The target was a DUF4174 domain-containing protein from Gammaproteobacteria: MKWLNDAIGRPAVLAVTFLWFGSVFAGEQGMRSLSDFQWRNRLILVEGASEPDQRVETLRRYAAGIDDRDIVWFVAGDQGIHSNLEEPDRDLQRDVRKTLNAQPGNISVVLIGKDGGVKQRSRGLDVAGIFALIDTMPMRKREMR

The starting design was an 88-residue minibinder: MFSEELVKKVREVGVEAARKILFAVEEPEMASDIMMSYARDLAGAELQDRGIKKPKSVSEEEWNKWLNKKLDEIYEEVKKEVKKEKKK

A model of the two together, with the target as the first chain:
């Protein structure tokens, strides 16, 4: 599949200034549903079930790349939802759970683009693979200019 | 409230994006919601390149809802047209 290869950008994600910006831009106060992130953030939703900590740790190790790509992530565990958002709204958490519960039973990871649509469904969390996929997208290429 | 000029520009971008995605697929009728989402992504990038922005008089919610609906409608229209073109 060959689509647009014109977009090379350094979007404002020269948030290589990263440390003091990254955590604030994703999902500030007032975000009550996944659709509130449209045209602002990409989303990674992860079903963690009884073992969310390993997935959370993995996502946190990729924090720089996650921030660079405007990603907000959620790991849904049996005891609650983890995120790189500080204290996500309860309605937002319910929307995350609803979205994950609607997936086929063997799907535990959902990547949602800035347009609000699903870009990938997968059985496991492969953050490097997700980055590679995002980096092929037209809006991402514009961001990297 | 969206001006005729804005609607026309969005349609032009939407048609161009949908055509690029749908011509890249061997069987357009097998196009998935994921491909429609890629067409929205491409249209979004092009809107930004052309400086086509949300009107200040419209909320982000109203704009996003309208834009996604409009782009999806355009995608479905173009899918029918591309399907005909490929069968020739």

The site combined a loop and strand running from target D115 to R121, a partly hydrophobic stretch from L133 to E143, and a loop carrying Q38, W39 and R40. The binder's second helix lay across the first two regions, and its third helix reached target W39. All structures and binding effects described here were computed, not measured.

The first variant was A24M+I34E+L42W+N64M. Binder I34 had rested on target V118 and K119, L42 on P138 and N64 on W39, while A24 had no lasting contact. The predicted loss was large, and no reliable binding mode emerged. A charge beside V118 or a bulky ring against P138 could have been responsible.

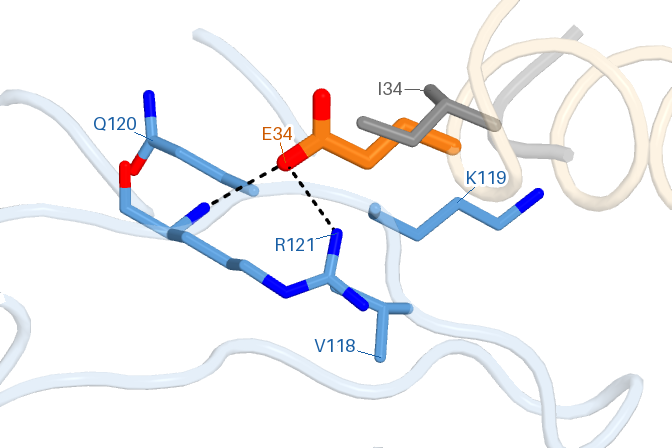
I34E near target V118, K119 and R121, with the old side chain gray, the new one orange and target residues blue. These views use one predicted model apiece and draw its polar contacts as dashes; the discussion ignores those that don't recur across predictions.

In F23Y+E46L+N68D+K70I, only N68 had engaged the target, hydrogen bonding to its W39 and the backbone of D115. The variant underperformed badly in silico and could not be placed with confidence. Aspartate lacks asparagine's hydrogen bond donor and might have been repelled by target D115, though the other mutations could also have mattered.

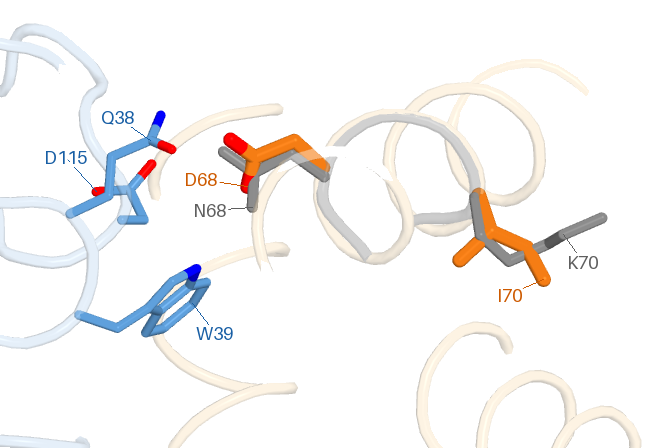
N68D and K70I, laid onto the earlier pose, with target Q38, W39 and D115.

Q48M+W66F changed a glutamine that grazed target M139 and R142 and a tryptophan with no steady contact. Predicted affinity increased, and this became the working design. M48 settled against target R142, while F66 stayed off the interface. As the binder repositioned, its Y38 traded target K119 for P138, its R40 and N64 gained hydrogen bonds to the target backbone, and N68 lost one. Methionine plausibly suited the aliphatic stem of R142, but W66F may have contributed.

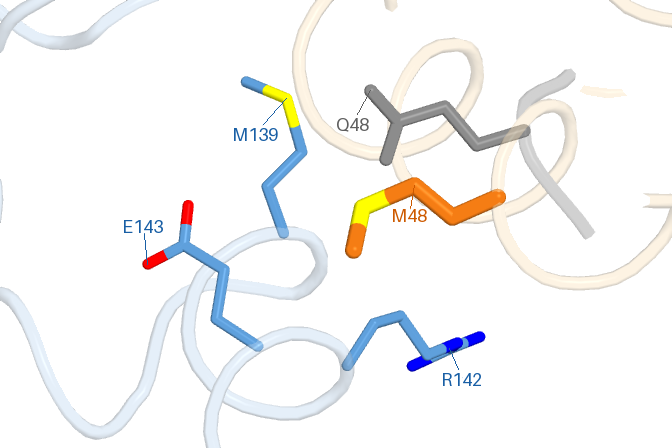
Q48M beside target M139, R142 and E143.

Next came R40H+L42R+D49S+N68F. Binder R40 had formed a salt bridge with target D115, and D49 with R142 and R145; L42 had touched P138, and N68 had hydrogen bonded to Q38 and W39. Predicted affinity fell sharply, leaving no dependable model of the complex. Removing polar partners along the site while putting a charge against P138 was probably too much.

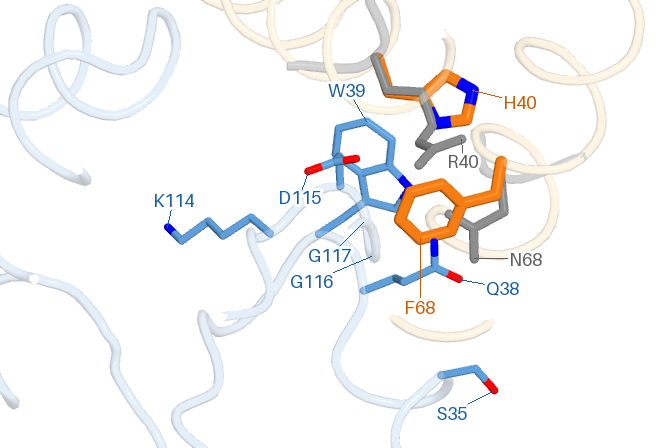
R40H and N68F, laid onto the earlier pose, near target Q38, W39 and D115.

R40H+L67R altered the same arginine, which also touched target W39, and a leucine resting on that tryptophan. The result was a large predicted loss. Both new side chains still reached W39, but H40 made neither the salt bridge nor the backbone hydrogen bond to target D115. In the shifted complex, binder S37 also lost its bond to D115. Weaker anchoring there was a likely cause, although the charge introduced at 67 could have added to it.

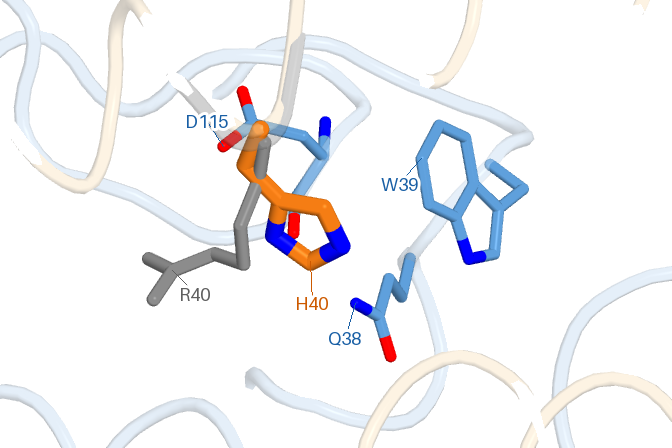
R40H near target Q38, W39 and D115, with the old binder laid onto the new pose.

In Y38W+E60Q, the tyrosine had covered target M137 and P138, and the glutamate had no steady partner. This variant outperformed the working design in silico and replaced it. Binder W38 kept those contacts and extended to target K119, L133 and T136, while Q60 met target R40. With the binder reseated, its D41 and N64 pressed against target K119 and Q38, respectively. The larger ring seemed to fill the hydrophobic patch better, though the two mutations were not separated.

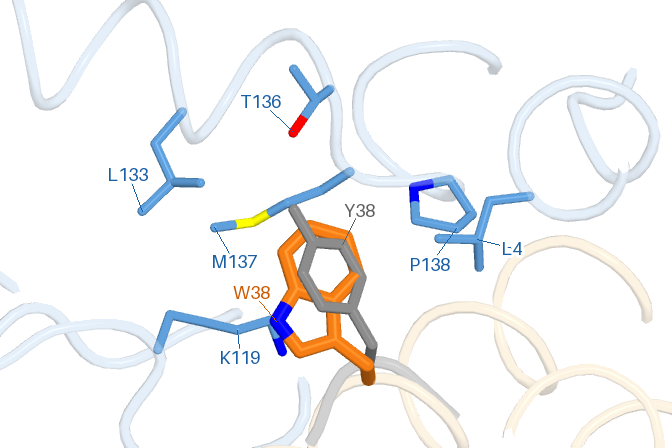
Y38W among target K119, L133, T136, M137 and P138, with the old binder laid onto the new pose.

A45I+L71D replaced an alanine tucked against target P138, M139 and R142 and a leucine lying on target W39. Predicted affinity decreased steeply. I45 kept the same neighbours, but D71 left W39, and the binder moved, breaking the side-chain hydrogen bonds of its S37. Isoleucine may have wedged the helix away, and aspartate was probably a poor partner for the tryptophan face.

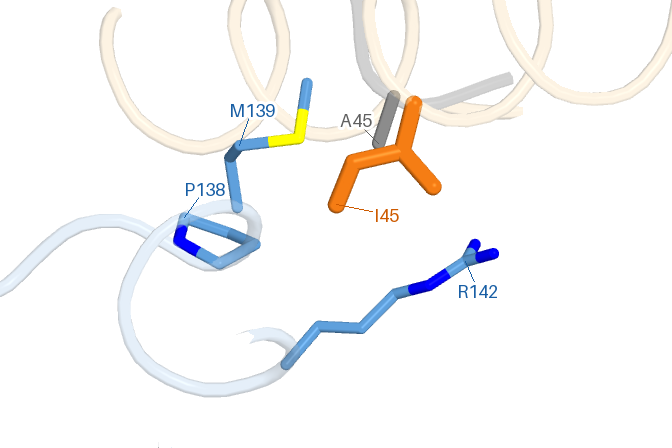
A45I against target P138, M139 and R142, with the old binder laid onto the new pose.

S37F+D41Y changed two central residues. Binder S37 had sat against target G117 and hydrogen bonded to D115 and K119; D41 had paired with K119 and bonded to the M139 backbone. The variant underperformed by a wide margin in silico, with no credible docked structure. Aromatic rings probably could neither fit this close polar junction nor reproduce its bonds.

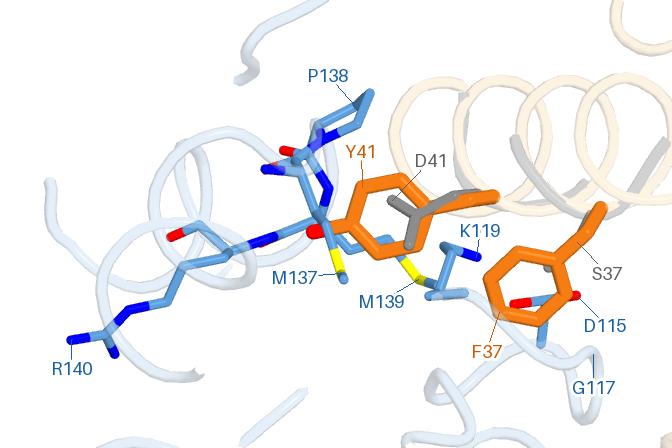
D41Y and S37F, laid onto the earlier pose, near target D115, G117, K119 and M139.

A24Y+W38L paired a position outside the interface with the tryptophan spanning target K119, L133 and T136 to P138. A predicted loss followed. L38 reached only target M137, Y24 found no partner, and binder D41 and N64 lost the packing they had recently gained. This suggested that position 38 needed a broad surface as well as hydrophobicity.

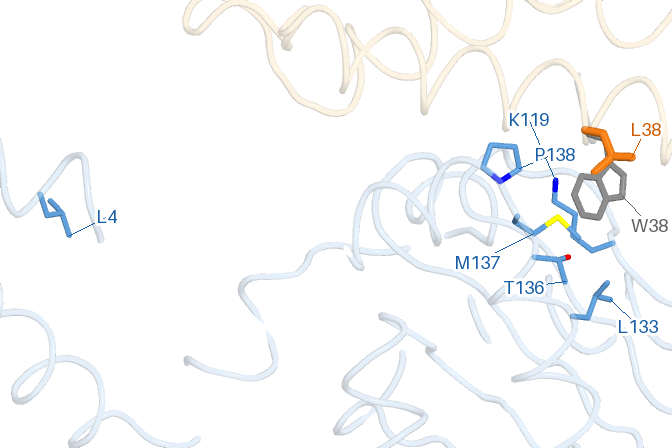
W38L facing target K119, L133, T136, M137 and P138.

S37H+W38R+G44K+A45T changed the serine bonded to target D115 and K119, the tryptophan on the hydrophobic patch, a glycine skimming W39 and M139, and the alanine against P138. Predicted affinity dropped heavily, and the binder found no convincing placement. Enlarging small residues may have caused crowding, and the new positive charges faced an already basic site.

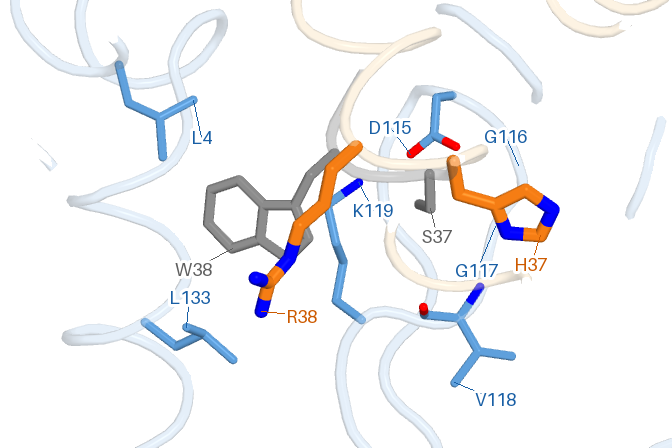
W38R and S37H, laid onto the earlier pose, near target D115, G117, K119 and L133.

In S37Q+D49E+L67I+L71S, the serine had bonded to target D115 and K119, the aspartate had paired with R142, and both leucines had rested on W39. The predicted loss was again large, without a trustworthy complex. Glutamine was perhaps too long for the serine's niche, and S71 offered W39 little hydrophobic surface.

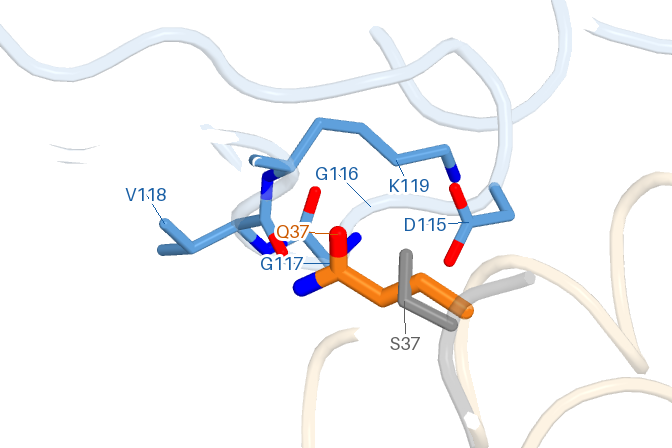
S37Q, laid onto the earlier pose, beside target D115, G117 and K119.

K20L+E46D+M48I+N68H followed. Binder M48 had lain on target M139 and R142, N68 had hydrogen bonded to Q38 and W39, E46 had brushed R142, and K20 had no steady contact. The variant underperformed in silico. I48 kept only R142, H68 made only glancing contacts, and L20 and D46 made none. New contacts from binder I34 and S37 apparently did not offset the shorter reach at 48 and the missing bonds at 68.

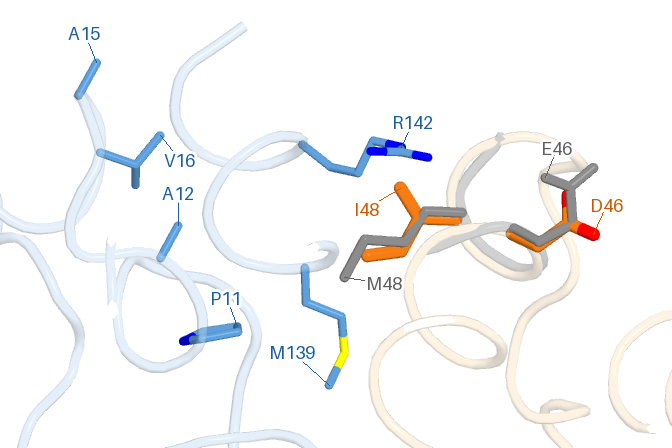
M48I and E46D, with target M139 and R142.

I21W+D33R+S37N+A45D altered the noncontacting I21, an aspartate just reaching target R121, the serine bonded to D115 and K119, and the alanine on P138, M139 and R142. Predicted affinity decreased greatly. The binder moved: D45 and D41 paired with target R42, D45 also with K114, and W21 touched M137. R33 had no partner, N37 kept only its backbone bond, and D41 lost its salt bridge to target K119. A charge at 45 may have pushed the helix off its hydrophobic seat.

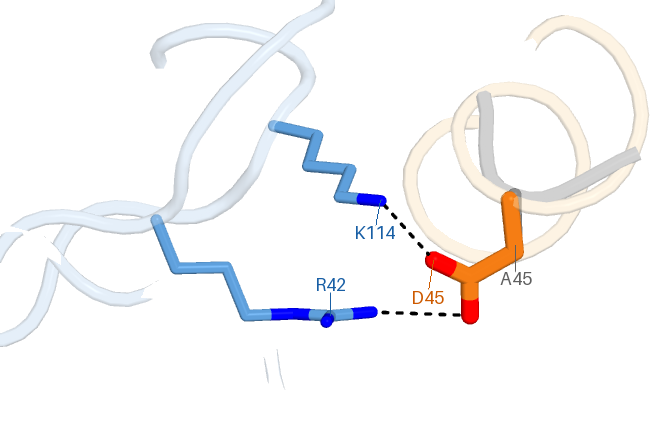
A45D near target R42 and K114, with the old binder laid onto the new pose.

E46V+D49Q removed two acids near target R142, which E46 had grazed and D49 had held in a salt bridge. This brought a predicted loss. Q49 still touched R142 but could not pair with its charge, while V46 and binder A45 lost touch with it. That arginine appeared to favor an acidic neighbour.

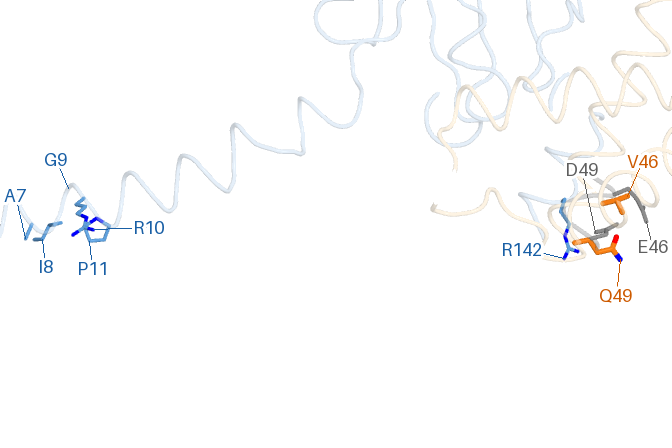
D49Q and E46V, with target R10, P11 and R142.

S37A+Q60Y replaced the serine bonded to target D115 and K119 and the glutamine touching target R40. The variant fell far short of the working design in silico, and its placement was unresolved. Alanine adds no bulk, so the missing hydroxyl was a plausible cause, although Y60 could also have interfered.

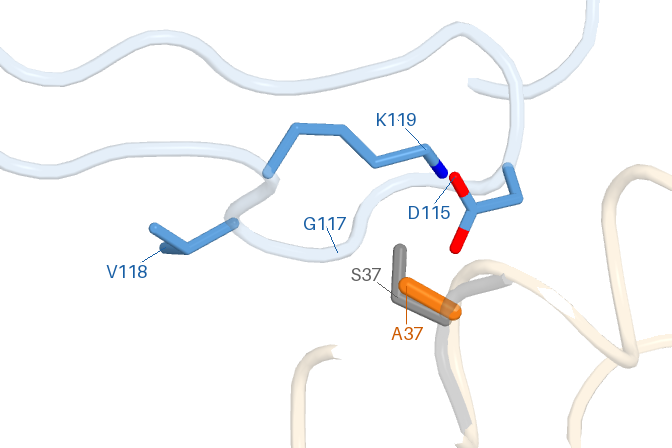
S37A, laid onto the earlier pose, beside target D115, G117 and K119.

I21M+S37K changed the same serine along with an isoleucine away from the target. Predicted affinity decreased substantially. M21 made no contact. K37 kept target G117 and the backbone bond to K119 but lost the side-chain hydrogen bonds, and the salt bridge from binder R40 to target D115 disappeared. Lysine evidently could not substitute for the short hydroxyl, even beside an acid.

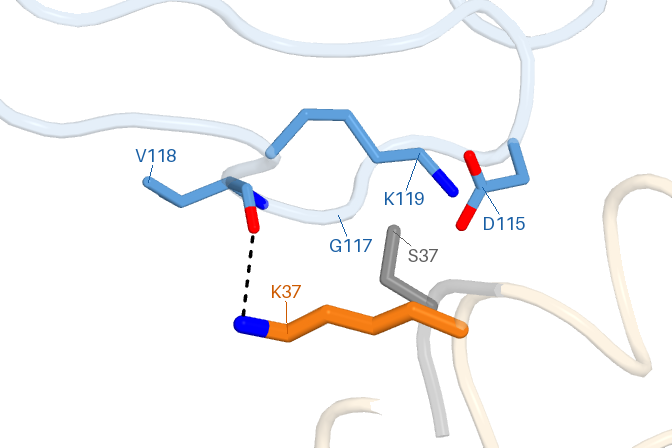
S37K beside target D115, G117, V118 and K119.

In E26D+K70I+L71F+I74T, only L71 had touched the target, at W39. The variant gave a predicted gain and became the working design. F71 stayed on W39, and the other new residues remained outside the interface. An aromatic ring may have matched the tryptophan better, but the unchanged contacts did not explain the gain.

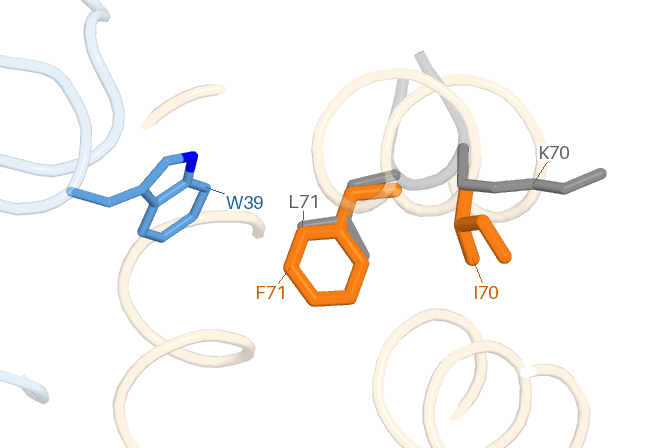
L71F and K70I, with target W39.

That design was the best overall and far outperformed the start in silico, with a confidently modelled interface. It carried E26D+Y38W+Q48M+E60Q+W66F+K70I+L71F+I74T: MFSEELVKKVREVGVEAARKILFAVDEPEMASDIMMSWARDLAGAELMDRGIKKPKSVSQEEWNKFLNKIFDETYEEVKKEVKKEKKK

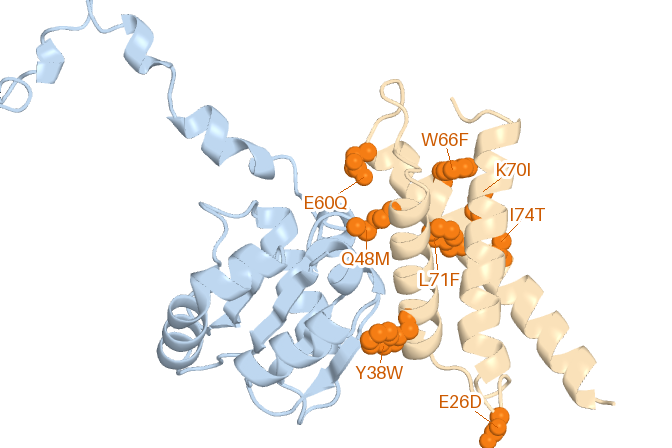
The final complex, with the target pale blue, the binder pale orange and side chains that differ from the start as orange spheres.

For this target, the predictions favored a close polar junction flanked by hydrophobic contacts, although mutations were always tested in groups. At the centre, binder S37 bonded to target D115 and K119, and binder D41 paired with K119 and the M139 backbone. Every variant that replaced S37 suffered a large predicted loss. Binder R40 was also best retained beside target D115, though its salt bridge was absent from the final model.

Around that junction, the predictions favored a broad aromatic at binder 38 over target L133 to P138, leucine at 42 and a small nonpolar residue at 45 against P138, methionine at 48 along M139 and R142, and an acid at 49 for R142. Target W39 was best served by hydrophobic residues at binder 67 and 71 and a hydrogen-bonding asparagine at 68. The changes to avoid were bulk at 37, 41 or 45, a smaller residue at 38, new charges against the hydrophobic surfaces, and loss of the polar partners for target D115, K119 and R142.